Student: The target is the Pcc1-like subunit of the KEOPS complex from Methanobacteriaceae. Its site spans a helical face and the strands beside it, and the binder is an antibody Fv.

The target sequence is: MDNKNILKNIETIFEVEFNSENHAQIIYNSIKPELSFSRNDRSTTTIQLKNKSIIIEINSKDVVSLRASINSYVRWINLSMEILKI

The starting design is: VH: QVQLVQSGAEVKKPGASVKVSCKGSGYTFAYNYMHWVRQAPGQRLEWIGEIYPPKGITKYNQKFKGRVTLTVDISASTAYMELSSLRSEDTAVYYCARGVPDSALNIWGQGTLVTVSS VL: DVVMTQSPLSLPVTPGEPASISCRSSQSVQRSKGFMQLNWYLQKPGQSPQLLIYGASWRASGVPDRFSGSGSGTDFTLKISRVEAEDVGVYYCMQGLQLPHTFGQGTKVEIK

Backbone model:
């Protein structure tokens, strides 16, 4: 039995809450333009800023593309915080 | 405290240009979208365009295509809107506003009245 | 351009009573599932606009909980549960999904 035929879709909602609205806003703005250049056909991502939280919704067709997407956004957030010294 | 302070009122003749400044303070100017919106007397608000300072990326309302230029001076924490070939219909209060998230304009300048009269 | 249509355009109110303002867009303002690019502003007399609601239903920082937004797709509502004297002014909806971003005509709320 091919395990890939079992999955239809994986929806992941990923929330990062900051202590500051200003920091959340800066990180959000830095990530948003890069979404259009990082898209692939196996997953789609939207981001939203709500108060102090960045909310990332990932819809993936498989676990491999989901993991790649999660890792990319976590790395991007961490790099942005390091560059902005926050 | 977060503040946007705009340049003073201007009176212009048709065909002239105007450049309105908007100085931001109390927040990190360089990493926040700046929008420009105008309101003619008794009219609805009208979006002019936006700029993202770190990349210099602009988007404009095509209604103003060729007549509007948005710029920033990051070291001065100041955004500028220049509108050329002014007409009487351009008489309005011009606002700068910080857009976070996206086009949610959460901080507005006090407005700059631009009057175009012959 | 996406046309934003507000109703009513004039809304006389008695303090302490509820108020409701409708906003309809000529195209969907849904960016993704659960994400609407729909904002509400209040412009008090002689003042700059101030953000009340973004994302159709999320209150901006510092906005009292008597203000609430709802709706999806093309049909949106701003409600004030109990109007206060300081709530007078012109309310605007705005879509931020399509360029150019566009505003409704405004709804003037005033004490009758």

How should I read the comparisons?

Tutor: Every structure and outcome here is computed, and none is measured experimentally. Numbering is sequential along each chain rather than by an antibody scheme. Binder residues are marked VH or VL, and all others are the target's. Each round is built on the running best and compared with it.

Student: What happens with VH V100T, in CDR-H3?

Tutor: Predicted binding is stronger, and this becomes the running best. VH Val100 rests against Gln25, while threonine touches both Gln25 and Tyr28. Hydrogen bonds to Gln25 appear from VH Asn32 and VH Asn106, VH Pro101 shifts from Leu49 to Lys32, and VH Asp102 loses its salt bridge to Lys32. Threonine keeps valine's branched shape but adds a hydroxyl, which may suit these polar surroundings.

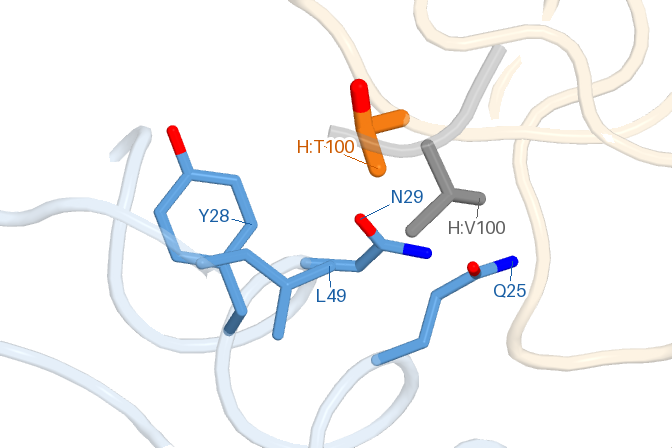
VH V100T is shown with the old side chain gray, the new one orange, and target Gln25, Tyr28, Asn29 and Leu49 blue. In every panel, a dashed line is a polar contact in that particular model; the text counts only contacts that most of the models share.

Student: And next door, VH P101D?

Tutor: The calculation strongly disfavors it. VH Pro101 lies against Lys32, but with aspartate the binder cannot be placed reliably, so there are no new contacts to read. Proline's rigid ring may hold the loop in a useful shape.

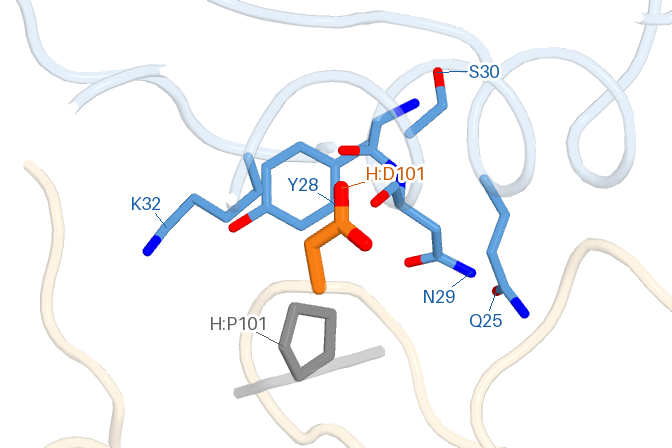
VH P101D is overlaid on the earlier pose, near target Tyr28, Asn29 and Lys32.

Student: What about VH Y33H, in CDR-H1?

Tutor: Predicted binding is far weaker. VH Tyr33 presses against Asn29 on the helix, and the histidine variant has no dependable binding geometry. A smaller, more polar ring probably cannot cover that surface as well.

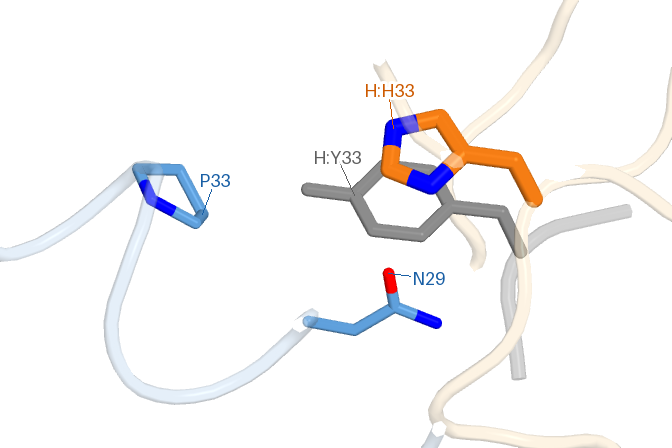
VH Y33H is shown beside target Asn29 and Pro33.

Student: How does VH G99A fare, back in CDR-H3?

Tutor: It is heavily disfavored by the calculation. VH Gly99 hydrogen-bonds to Asn29 through its backbone, and with alanine the modelled complex becomes uncertain. There may be no room for a methyl group, or the loop may need backbone angles that only glycine adopts easily.

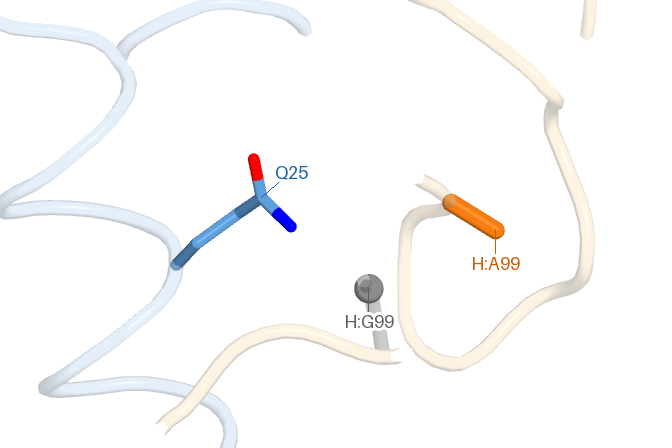
VH G99A is shown with target Gln25.

Student: What does VH P101Q do?

Tutor: It makes predicted binding weaker, so proline stays. Where proline sits against Lys32, glutamine only grazes Asn29, Lys32 and Pro33. VH Asp102 regains its salt bridge to Lys32 but stops packing against Tyr28, and hydrogen bonds disappear from VL Arg31 to Gln48 and from VL Ser32 to Thr46. Both replacements are consistent with proline organizing the loop.

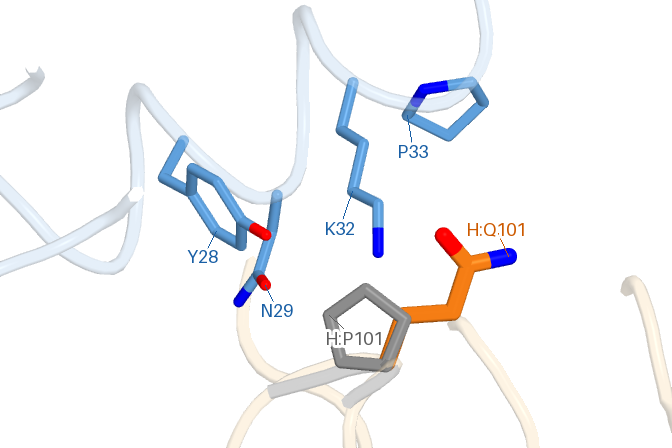
VH P101Q is shown among target Tyr28, Asn29, Lys32 and Pro33.

Student: Suppose two CDR-H1 residues change together, as in VH Y31R + VH Y33G?

Tutor: Predicted binding is much weaker. In the running best, VH Tyr31 nestles against Ile26 and Leu84 and makes a backbone hydrogen bond to Asn29, which VH Tyr33 also touches. The variant gives no trustworthy arrangement. Losing two aromatic rings plausibly strips away too much packing, but this round cannot divide the blame.

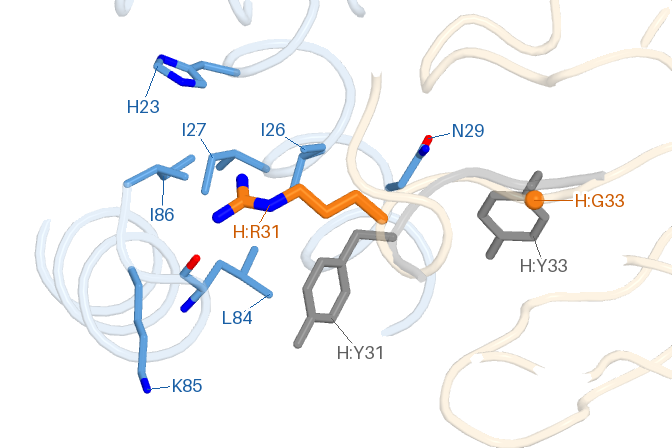
VH Y31R + VH Y33G is overlaid on the earlier pose, near target Ile26, Asn29 and Leu84.

Student: And one change in each chain, VH G99E + VL R31E?

Tutor: That pair is strongly disfavored by the calculation. Beforehand, VH Gly99 has its backbone bond to Asn29, and VL Arg31, in CDR-L1, hydrogen-bonds to Tyr28 and Gln48 while touching the like-charged Lys32. Afterward, the binder's position is unresolved. The alanine result casts suspicion on losing the glycine, though this round alone cannot separate the changes.

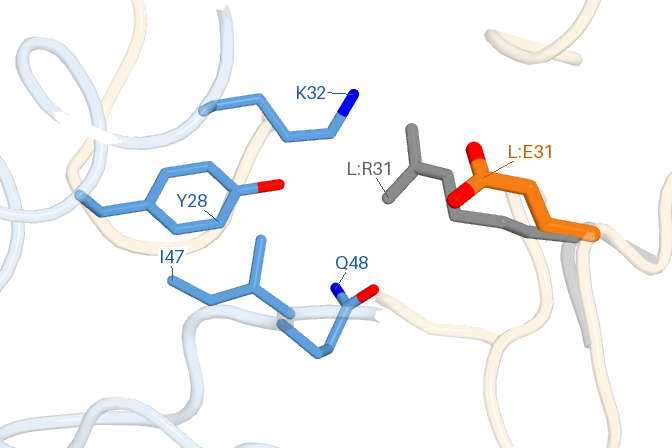
VL R31E is overlaid on the earlier pose, with target Tyr28, Lys32, Ile47 and Gln48.

Student: What comes of VH D102L, in CDR-H3?

Tutor: Predicted binding weakens sharply. VH Asp102 both touches Tyr28 and hydrogen-bonds to it, whereas the leucine variant yields no reliable complex. Leucine's side chain cannot form hydrogen bonds, and it removes a negative charge near Lys32. Either loss could matter.

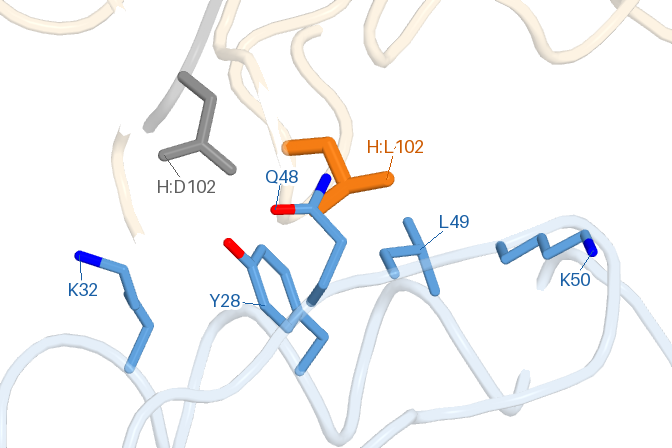
VH D102L is overlaid on the earlier pose, near target Tyr28, Lys32 and Leu49.

Student: How about VH G99S?

Tutor: The calculation disfavors it by a wide margin, so the running best still carries only VH V100T. With serine, the placement is too uncertain to say what becomes of the backbone bond to Asn29. Small polar and small nonpolar side chains fare alike, which points toward space or backbone shape.

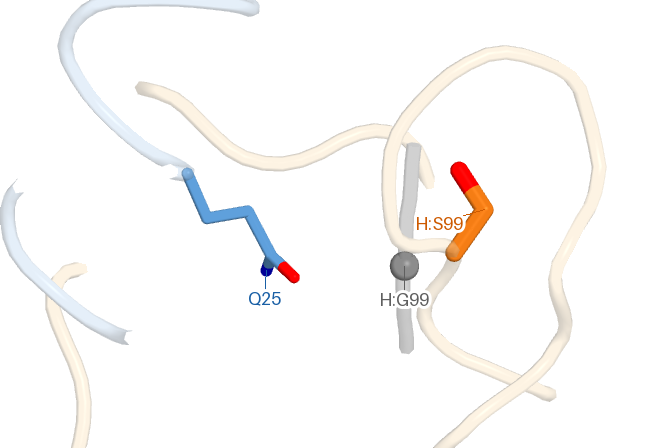
VH G99S is shown with target Gln25.

Student: What happens with VL G34Y, in CDR-L1?

Tutor: It is favored by the calculation and carried forward. VL Gly34 has no consistent contact, while tyrosine lies across Glu11, Ile13 and Glu57 on the strands and hydrogen-bonds to Glu11. Nearby, VL Lys33 gains a salt bridge to Glu11, and VL Ser32 moves its hydrogen bond from Thr46 to Glu57. VL Arg31 gives up its bonds to Tyr28 and Gln48 and settles against Thr46. A broad ring tipped with a hydroxyl seems well matched to this partly hydrophobic, partly acidic patch.

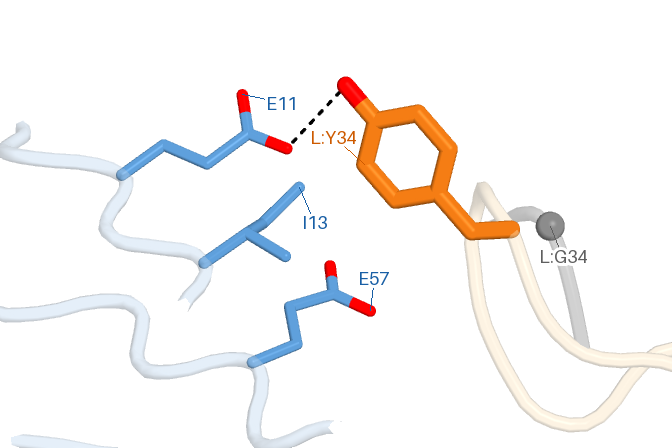
VL G34Y is shown with target Glu11, Ile13 and Glu57.

Student: And VL R31E by itself?

Tutor: Predicted binding is stronger, and the change joins the running best. Arginine puts a positive charge close to Lys32, whereas glutamate forms a salt bridge with it and keeps the Thr46 contact. VH Pro101 also trades a contact with Tyr28 for one with Asn29. Turning repulsion into attraction is the likely benefit. This suggests that VH G99E was the trouble in the earlier pair, although VL Tyr34 was absent then.

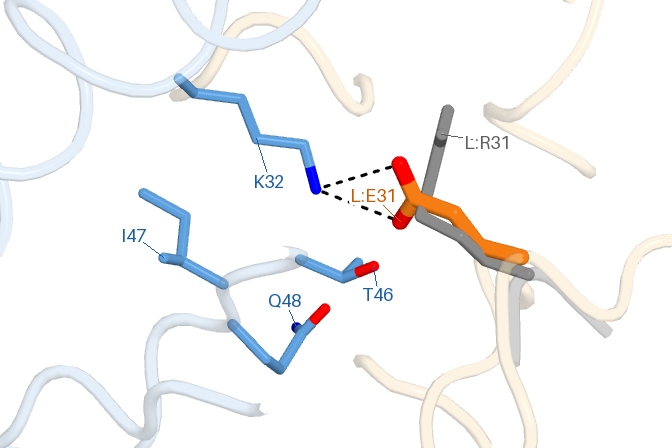
VL R31E is shown with target Lys32, Thr46, Ile47 and Gln48.

Student: What does VH Y31V do in CDR-H1?

Tutor: It is disfavored by the calculation. Valine still touches Ile26, but lacks the tyrosine's contact with Leu84 and its backbone bond to Asn29. The bond from VH Gly99 to Asn29 goes too. Being hydrophobic is apparently not enough here, and reach seems to count.

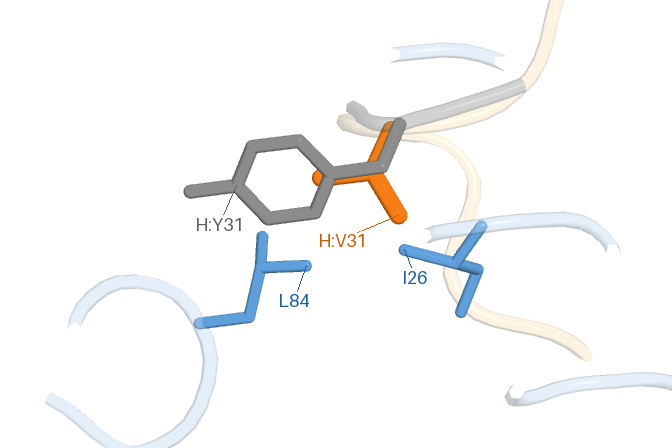
VH Y31V is shown beside target Ile26 and Leu84.

Student: What about VH G99I?

Tutor: Predicted binding is far weaker. Isoleucine loses glycine's backbone bond to Asn29 and finds no lasting contact of its own. VH Asn32 also loses its bond to Gln25, VH Thr100 leaves Tyr28, and VH Pro101 leaves Asn29. As with the other replacements, a side chain here probably disturbs the fit against the helix.

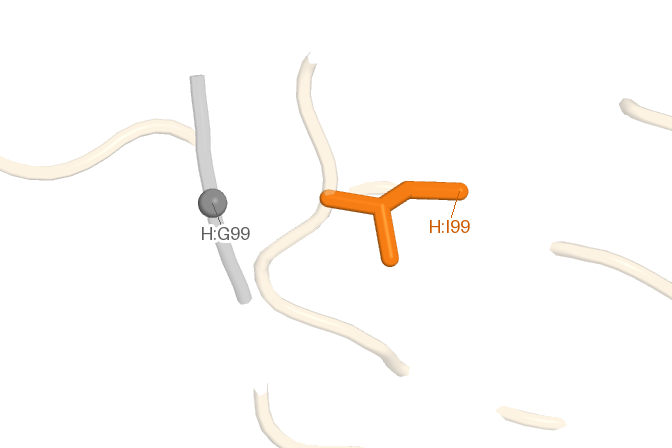
VH G99I is shown with the old binder laid onto the new pose and no target residue near enough to draw.

Student: How does VL W58D fare, in CDR-L2?

Tutor: Predicted binding is about the same, and the running best keeps tryptophan. Its ring lies against Gln48 and Lys50, while aspartate makes a salt bridge to Lys50 instead. VH Pro101 regains Tyr28, but VL Glu31 loses Thr46 and VL Tyr54 loses a hydrogen bond to Asn51. The gains and losses appear to cancel.

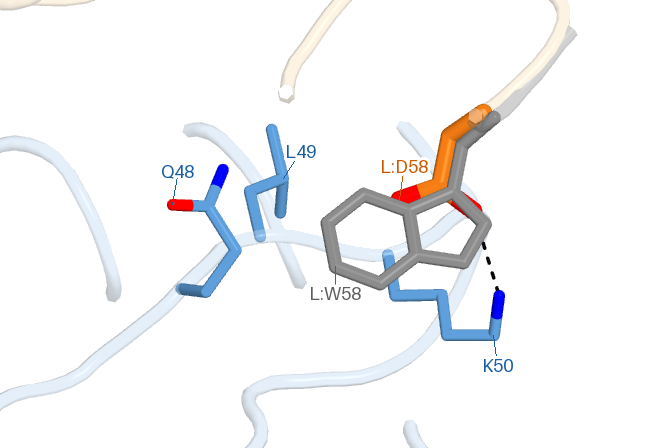
VL W58D is shown with target Gln48, Leu49 and Lys50.

Student: And VL F35L, in CDR-L1?

Tutor: That leaves predicted binding weaker. VL Phe35 spreads over Thr46, Ile47, Gln48, Ile55 and Glu57, while leucine keeps only Gln48. VL Glu31 also slips off Thr46, though VH Pro101 gains Tyr28. The flat aromatic ring probably covers the strands in a way that branched leucine cannot.

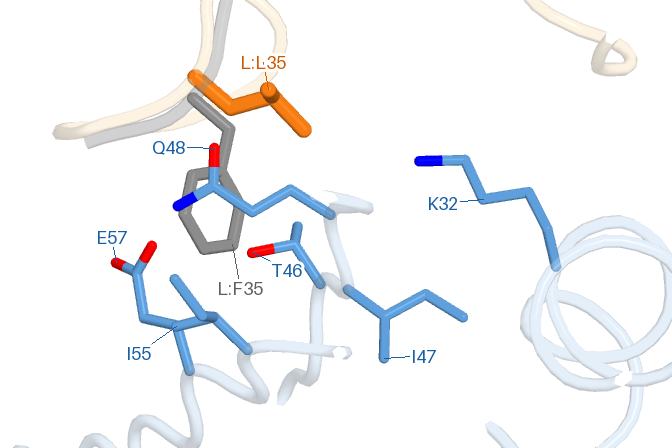
VL F35L is shown with target Thr46, Ile47, Gln48, Ile55 and Glu57.

Student: What happens with VH R98S + VH A104I, both in CDR-H3?

Tutor: The calculation favors the pair, and both are kept. VH Arg98 only brushes Gln25, and serine has no regular contact. VH Ala104 has none either, and isoleucine just skims Gln48 and Leu49. Elsewhere, VH Thr28 gains a hydrogen bond to Asn22, VH Asn32 gains one to Asn29, and VH Pro101 reaches Pro33. The changed residues' own contacts do not explain the result. The loop may settle differently, but neither change can be credited alone.

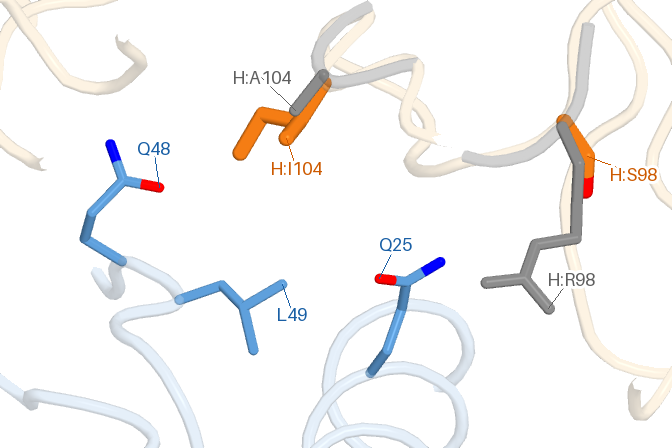
VH R98S + VH A104I is shown with target Gln25, Gln48 and Leu49.

Student: Which design comes out best overall?

Tutor: The one carrying VH R98S + VH V100T + VH A104I + VL R31E + VL G34Y. Its predicted binding is far stronger than the starting design's, and its interface is modelled with confidence.

Its sequence is: VH: QVQLVQSGAEVKKPGASVKVSCKGSGYTFAYNYMHWVRQAPGQRLEWIGEIYPPKGITKYNQKFKGRVTLTVDISASTAYMELSSLRSEDTAVYYCASGTPDSILNIWGQGTLVTVSS VL: DVVMTQSPLSLPVTPGEPASISCRSSQSVQESKYFMQLNWYLQKPGQSPQLLIYGASWRASGVPDRFSGSGSGTDFTLKISRVEAEDVGVYYCMQGLQLPHTFGQGTKVEIK

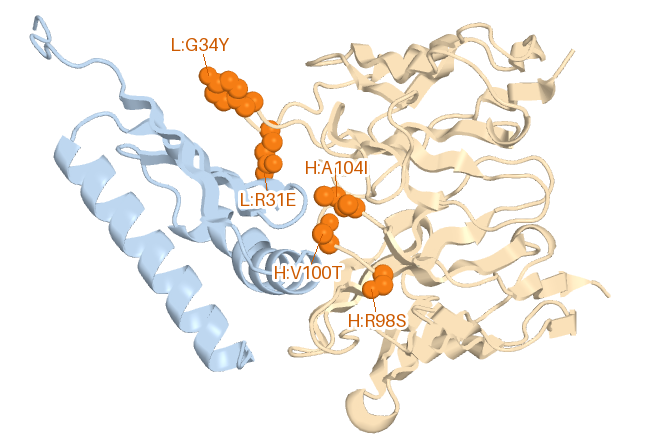
The whole final complex is shown with the target pale blue, the binder pale orange, and side chains that differ from the start as orange spheres.

Student: So what does this target want from a binder?

Tutor: On the helical face, the predictions favor large aromatics, with VH Tyr31 spanning Ile26 and Leu84 and VH Tyr33 against Asn29. They also favor a closely fitted CDR-H3: VH Gly99 bonding through its backbone to Asn29, small polar VH Thr100 at Gln25 and Tyr28, rigid VH Pro101, and VH Asp102 hydrogen-bonding to Tyr28. VH Ser98 and VH Ile104 are favored as a pair.

Over the strands, they favor the broad rings of VL Tyr34 and VL Phe35, with acidic VL Glu31 facing Lys32 on the neighboring helix. Near Lys50, packing by VL Trp58 and a salt bridge from aspartate come out about even.

The predictions argue against giving VH Gly99 a side chain, replacing VH Pro101 with a flexible polar residue, making VH Asp102 hydrophobic, putting positive charge beside Lys32, or shrinking VH Tyr31, VH Tyr33 or VL Phe35.